User: My target is a bacterial archease domain-containing protein: MKPRGYRLLPHTADIRLEVRGQDLAGLFATSVTSLFSLLTDRRRVRAAETRTLEVSGRDLEDRLFLLLREALLLFTVDRFLVRSARGKMNRSGVRVEVRGEAFDASRHHAFREIKAVTAHGMVVERIPGGFAARYVIDV

The starting nanobody is: EVKLVESGGGLVQPGGSLRLSCAASGSSISDFLMGWYRQTPGKQRDLVADIDDGGSTKYGDSVKGRFTISRDNTKNTVYLQMNSLKPEDTAVYYCYGVDDDGRDYWGQGTQVTVSS

Predicted structure:
């Protein structure tokens, strides 16, 4: 498995992911782009506009959950699709800048509905070569 | 690193045909989404057509039925067959690619002019 990226884990009904990054900022950024790879072919999303997601949380799992919830709202509320992301950790949270564009049915196809990110059982841990996160996406 | 070079542009009469080629060098494009955009002065680049690594295509509304995108991965090349050309097709045409890491590559562009 590459030191950065994601893979699907076995699950009966929902989607379970493992995401990896070489550092925490990369892990969080990749978690956001992985969410959007489940939604659409990101290669057809232009990096035309910038949005910023910033969350504060008590621990790494709380921060990841809040970040992914905010990222999902970019699509469900604002109809914004993410092409790429860059993260920065700070003392009380995480800031992720995303680039993308508004959903356009003539160019984009939504693969599936994502209802929620599940907070229970979410794990962020150090691994050889970086960090990994595991969690479930309700579809 | 991938370098994209367009060719085949030029002057053509309305109703005519033209075939653009985009030769890629540096790495294989077999896993890329490849495509063509066009731009007139003062306007944003508009999608003309794209084709993914599995052969799935998308076309801009104004070119559907007249233009055909294809790829030949053995030649590392993408083509745009343009038929029934209209004056409004006059633009600079750019080859475009996206690798599996999401990185964009653009050619320098080739002029297509449709005029009497």
């Amino acid at each position: 498995m590459k030191p950065r990226g994601y893979r699907l884990l076995p699950h009966t009904a929902d989607i379970r992911l493992e995401v990896r990054g070489q550092d925490l900022a990369g892990l969080f950024a990749t978690s956001v782009t992985s969410l959007f790879s489940l939604l659409t072919d990101r290669r057809r999303v232009r990096a035309a506009e910038t949005r910023t997601l910033e969350v504060s949380g008590r621990d790494l799992e709380d921060r990841l959950f809040l970040l992914l919830r905010e990222a999902l709202l970019l699509f469900t509320v604002d109809r914004f699709l993410v092409r790429s992301a860059r993260g920065k950790m700070n003392r009380s949270g995480v800031r992720v800048e995303v680039r993308g564009e508004a959903f356009d049915a003539s160019r984009h196809h939504a693969f599936r509905e994502i209802k929620a990110v599940t907070a229970h059982g979410m794990v962020v841990e150090r691994i050889p070569g970086g960090f990994a996160a595991r969690y479930v996406i309700d579809v | 690193e991938v370098k994209l070079v367009e060719s085949g542009g030029g002057l053509v009469q309305p109703g005519g045909s033209l075939r653009l080629s985009c030769a890629a060098s540096g790495s294989s494009i077999s896993d890329f989404l490849m495509g063509w955009y066009r731009q007139t002065p003062g306007k944003q680049r508009d999608l003309v057509a794209d084709i993914d690594d599995g052969g799935s295509t998308k076309y801009g509304d104004s070119v559907k039925g007249r233009f055909t995108i294809s790829r030949d991965n053995t030649k590392n090349t993408v083509y745009l067959q343009m038929n029934s050309l209209k004056p409004e097709d006059t633009a600079v045409y750019y080859c475009y690619g996206v690798d599996d890491d999401g990185r964009d590559y653009w050619g320098q562009g080739t002029q297509v002019t449709v005029s009497s």

How does it sit?

Reply: It faces an arginine-rich patch, mostly loops. Binder Asp53, Asp50 and Asp104 form salt bridges with target Arg43, Arg44 and the strand residue Arg83, respectively, while the framework meets target Arg46 and Arg107. Numbering is sequential along each chain. Structures and binding changes are computed rather than measured, with each outcome reflecting a prediction model's assessment of the interface.

User: What does changing binder aspartate 52 to alanine do?

Reply: Asp52, in CDR2, lies near the similarly charged target Asp41. Predicted affinity is essentially unchanged. Ala52 grazes target Arg43 and Arg44, and binder Ser56 gains a hydrogen bond to the latter, without net benefit. The start remains the running best.

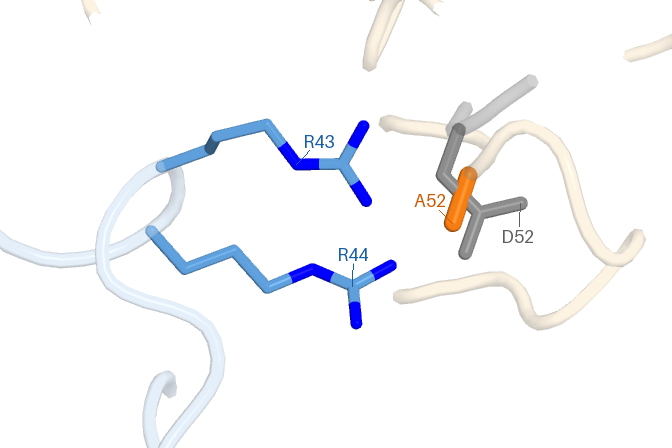
Aspartate 52 to alanine, with the old side chain gray, the new orange, and target Arg43 and Arg44 blue. In every panel, a dashed line is a polar contact in that particular model; the description keeps to bonds found in a majority of the models.

User: And valine 98 to isoleucine?

Reply: Val98, in CDR3, rests against target Arg43. The replacement is expected to reduce affinity sharply. The mutant cannot be placed reliably, so crowding by the extra carbon is only a guess.

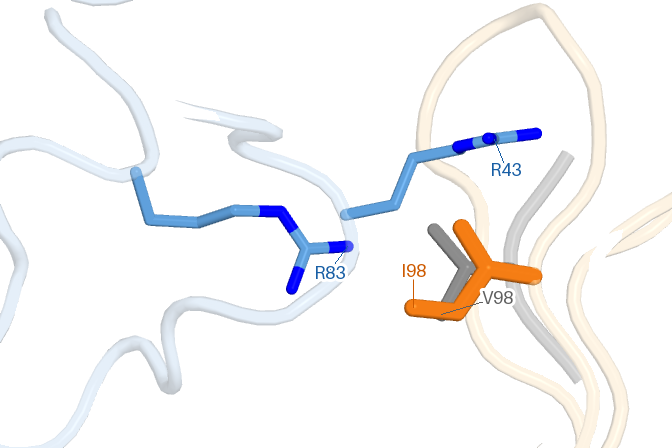
Valine 98 to isoleucine, with target Arg43 and Arg83.

User: Aspartate 53 to alanine?

Reply: This CDR2 aspartate pairs with target Arg43. Predicted affinity is far lower. No dependable pose emerges, but losing the salt bridge is the likely cause.

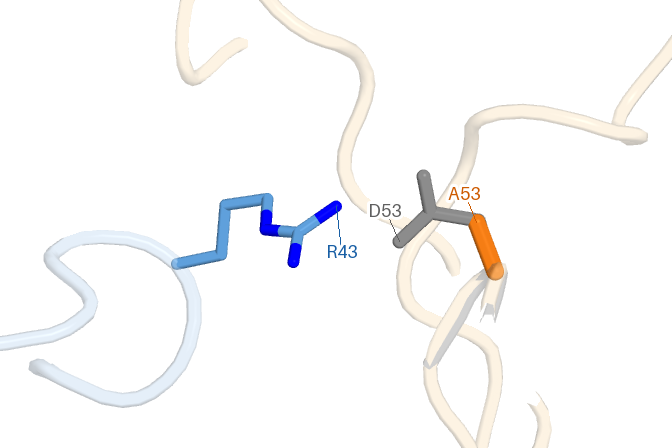
Aspartate 53 to alanine, overlaid on the earlier pose beside target Arg43.

User: What about aspartate 50 to glutamate?

Reply: Asp50, in CDR2, lies against target Arg44 in a salt bridge. The replacement is predicted to impair binding. Its geometry is uncertain, but the charge is preserved, so length probably matters.

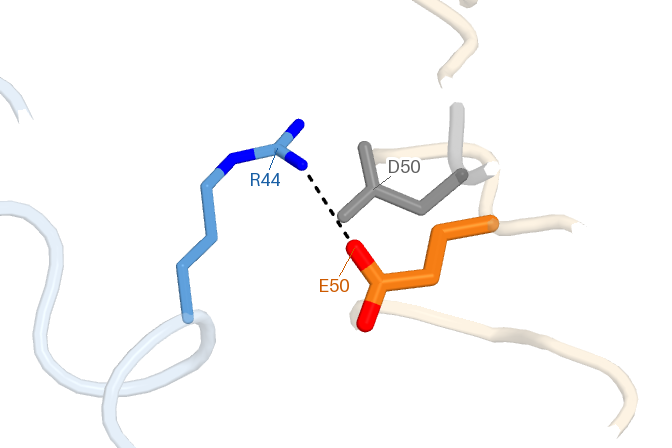
Aspartate 50 to glutamate, with target Arg44.

User: Aspartate 31 to glutamate together with leucine 33 to histidine?

Reply: In CDR1, Asp31 brushes target Arg43, and Leu33 nestles against target Arg43 and Arg44. The pair gives a predicted loss, with no reliable placement. Histidine may suit the arginines' hydrocarbon stems poorly, though either replacement could be responsible.

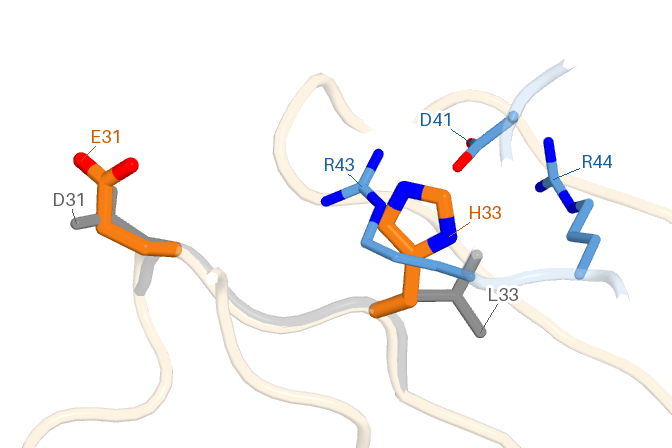
Aspartate 31 to glutamate and leucine 33 to histidine, overlaid on the earlier pose beside target Asp41, Arg43 and Arg44.

User: Serine 56 to asparagine?

Reply: Ser56, in CDR2, has a backbone hydrogen bond with target Arg44. The mutant is inferior by the score. Its contacts are unresolved; perhaps the larger side chain disturbs that close approach.

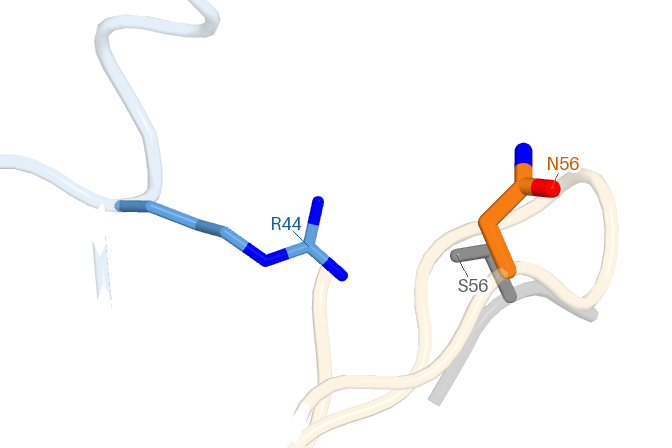
Serine 56 to asparagine, with target Arg44.

User: Lysine 58 to aspartate plus aspartate 104 to asparagine?

Reply: Lys58, in CDR2, leans on target Arg44, and Asp104, in CDR3, pairs with target Arg83. The predicted loss is large and the pose uncertain. Removing a salt bridge could explain it, but this mutant cannot separate the replacements.

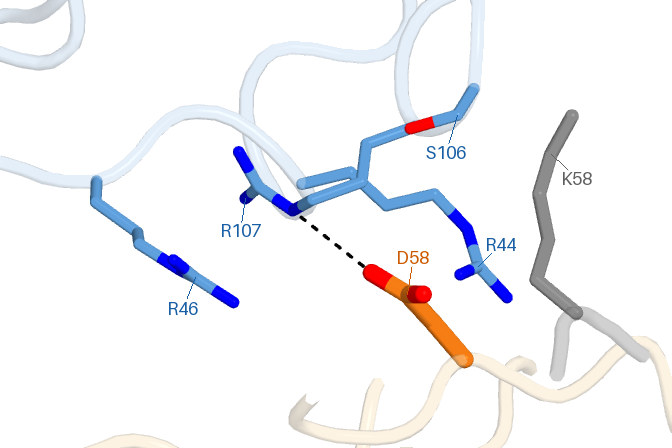
Lysine 58 to aspartate, with target Arg44, Arg46 and Arg107.

User: Serine 56 to glycine with valine 98 to isoleucine?

Reply: The original residues meet target Arg44 and Arg43, respectively. Predicted affinity is much lower, with no trustworthy pose. Ile98 alone does similar damage, so glycine's effect is unknown.

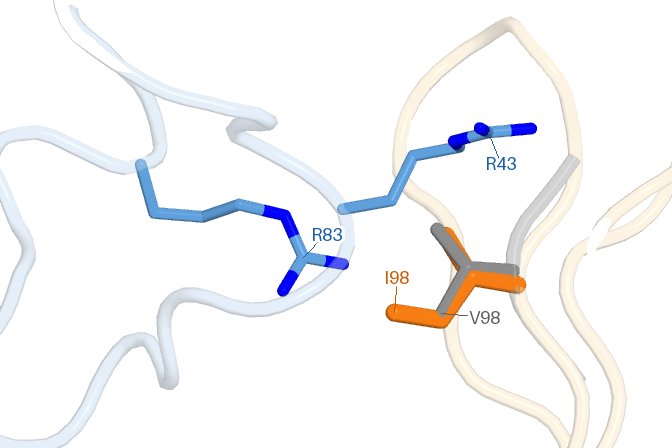
Valine 98 to isoleucine, beside target Arg43 and Arg83.

User: And aspartate 104 to asparagine alone?

Reply: Asp104 offsets the charge of target Arg83. Replacing it is predicted to impair binding severely. The pose is unsettled, but asparagine is similar in size and neutral, suggesting that charge is what counts. This could also account for the loss alongside Asp58.

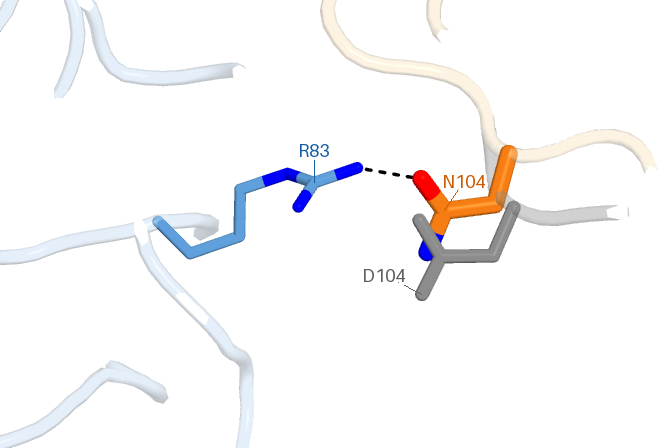
Aspartate 104 to asparagine, with target Arg83.

User: Phenylalanine 32 to tryptophan?

Reply: Phe32, in CDR1, only skims target Arg43. Predicted affinity stays level, leaving the start as the running best. Tryptophan makes equally marginal contact, so its larger ring probably goes unused.

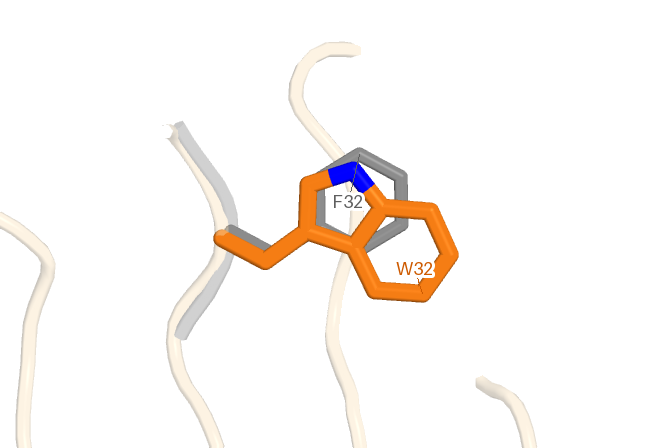
Phenylalanine 32 to tryptophan, with no target residue near enough to draw.

User: Serine 28 to threonine and lysine 58 to arginine?

Reply: Ser28, in CDR1, has no consistent target contact, while Lys58 rests on target Arg44. The pair is expected to enhance affinity and becomes the running best. Thr28 stays uninvolved, whereas Arg58 hydrogen-bonds to the backbones of target Arg44 and Arg107. Binder Tyr96 gains a hydrogen bond to target Arg83, and binder Leu47 loses contact with target Arg107. Arginine's backbone bonds plausibly outweigh the nearby positive charges, though its contribution is not isolated.

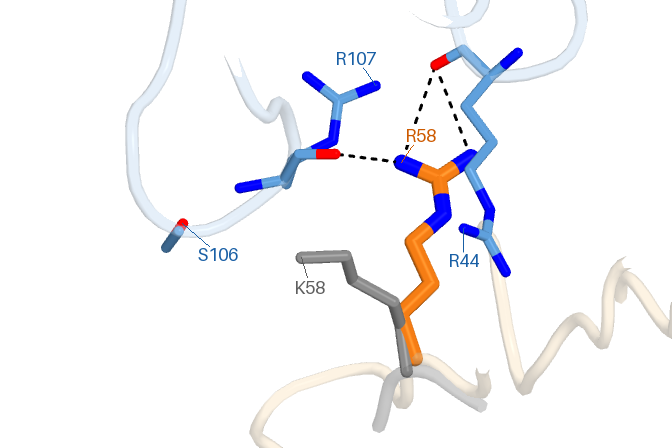
Lysine 58 to arginine, with target Arg44, Ser106 and Arg107.

User: On that design, isoleucine 51 to methionine and valine 98 to tyrosine?

Reply: Ile51, in CDR2, hardly reaches target Arg44, and Val98 sits against target Arg43. The mutant is far inferior by the score and has no clear pose. Like the isoleucine result, this suggests limited room at 98, although Met51 may contribute.

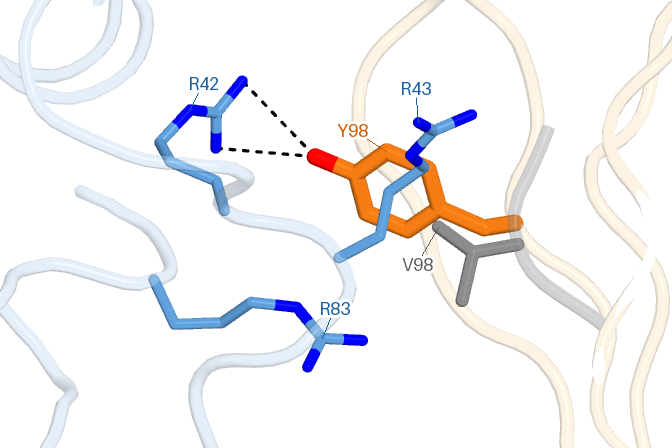
Valine 98 to tyrosine, with target Arg42, Arg43 and Arg83.

User: Glycine 102 to valine?

Reply: Gly102, in CDR3, makes a backbone hydrogen bond with target Arg83. The replacement is predicted to improve binding and joins the running best. In place of that bond, Val102 fits against target Arg42, Arg43 and Arg83, probably filling space that glycine leaves empty.

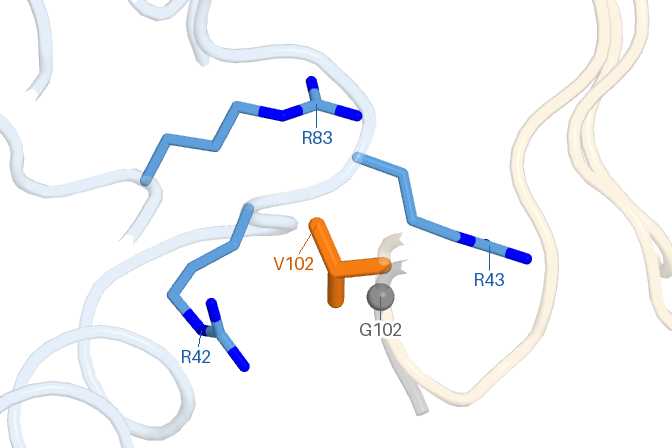
Glycine 102 to valine, with target Arg42, Arg43 and Arg83.

User: Aspartate 50 to phenylalanine and aspartate 101 to glutamate?

Reply: Asp50 forms a salt bridge with target Arg44, as CDR3's Asp101 does with target Lys2. Predicted affinity is far lower, and the placement is unreliable. Losing the acid at 50 is a plausible cause, but the longer Glu101 cannot be excluded.

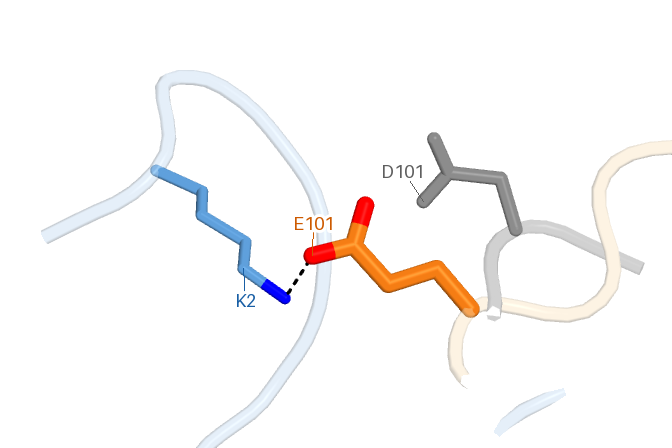
Aspartate 101 to glutamate, with target Lys2.

User: What does aspartate 52 to alanine do in this background?

Reply: Asp52 still lies near target Asp41 and now also pairs with target Arg44. Here the replacement brings a predicted gain and enters the running best. Ala52 lightly contacts target Arg43 and Arg44, and binder Ser56 again adds a hydrogen bond to the latter. Relieved repulsion may help, but the contacts do not explain why only this background benefits.

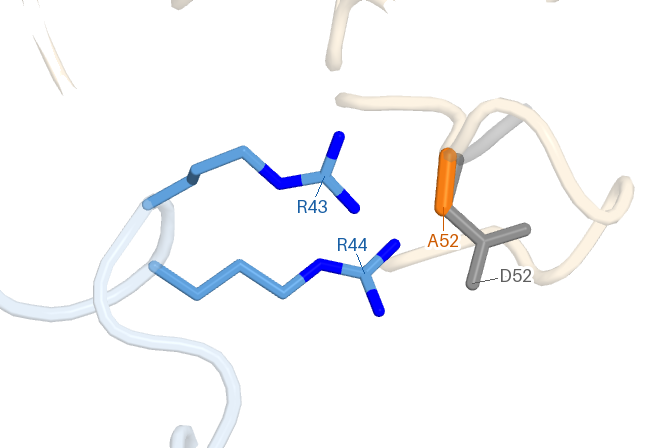
Aspartate 52 to alanine, with target Arg43 and Arg44.

User: Alanine 52 to serine with arginine 58 to lysine?

Reply: Ala52 grazes target Arg43 and Arg44, while Arg58 bonds to the target backbone. The pair is expected to reduce affinity. Ser52 remains peripheral, and Lys58 touches target Arg44 and Arg107 without the backbone bonds. Binder Tyr96 also loses its bond to target Arg83. That points toward position 58 without proving it.

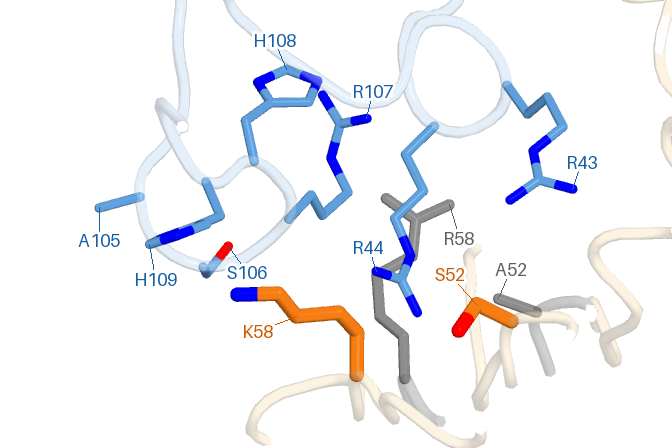
Alanine 52 to serine and arginine 58 to lysine, with target Arg43, Arg44 and Arg107.

User: Leucine 33 to tyrosine?

Reply: Leu33 lies against target Arg43 and Arg44. A large predicted loss follows. The arrangement is uncertain, but a rigid, more polar ring may fit badly here, consistent with the mutant containing His33.

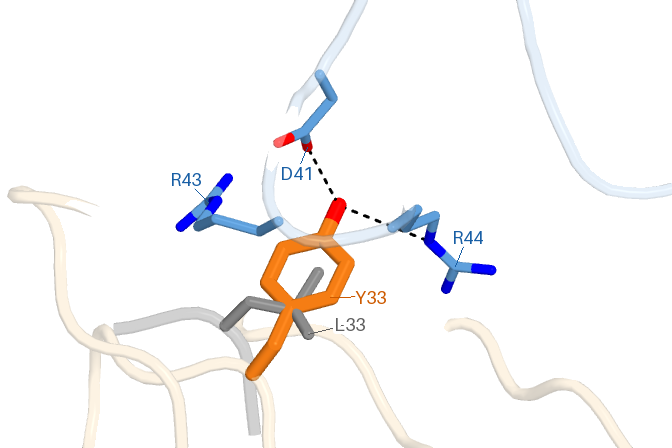
Leucine 33 to tyrosine, with target Asp41, Arg43 and Arg44.

User: Isoleucine 51 to valine?

Reply: Ile51 has only glancing contact with target Arg44. Predicted affinity is about the same, so the running best stands. Val51 is similarly peripheral, which probably explains the indifference.

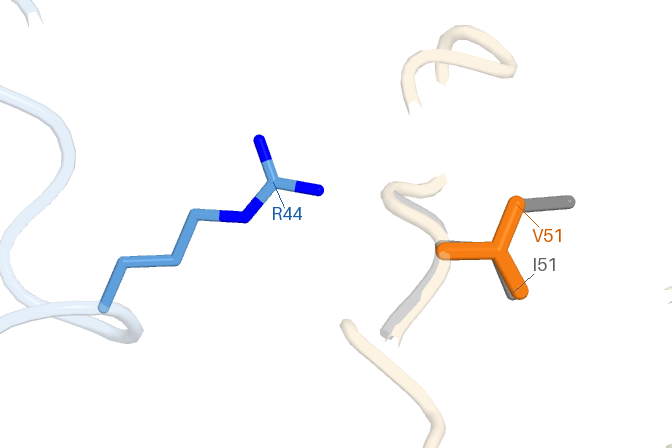
Isoleucine 51 to valine, with target Arg44.

User: Which design is best overall, and what does this target want?

Reply: The best design carries Thr28, Ala52, Arg58 and Val102: EVKLVESGGGLVQPGGSLRLSCAASGSTISDFLMGWYRQTPGKQRDLVADIADGGSTRYGDSVKGRFTISRDNTKNTVYLQMNSLKPEDTAVYYCYGVDDDVRDYWGQGTQVTVSS

Its predicted affinity is far higher than the start's, with moderate confidence in the modelled interface.

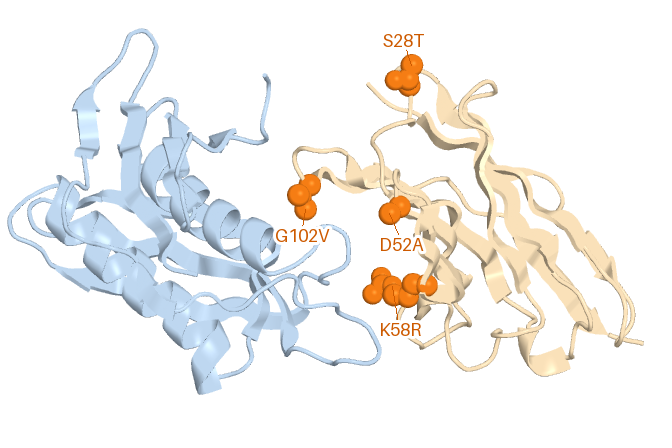
The final complex, with the target pale blue, the binder pale orange and the replaced side chains as orange spheres.

The predictions favor precisely placed acids: binder Asp50, Asp53 and Asp104 facing target Arg44, Arg43 and Arg83, with binder Asp101 also reaching target Lys2. They favor aliphatic side chains against the arginines, as in binder Leu33, Val98 and Val102. In CDR2, they favor a small Ser56, apparently Arg58 for bonding to the target backbone, and Ala52 once the other retained replacements are present. They argue against neutralizing binder positions 53 or 104, lengthening the acid at 50, enlarging 56 or 98, or placing a ring at 33.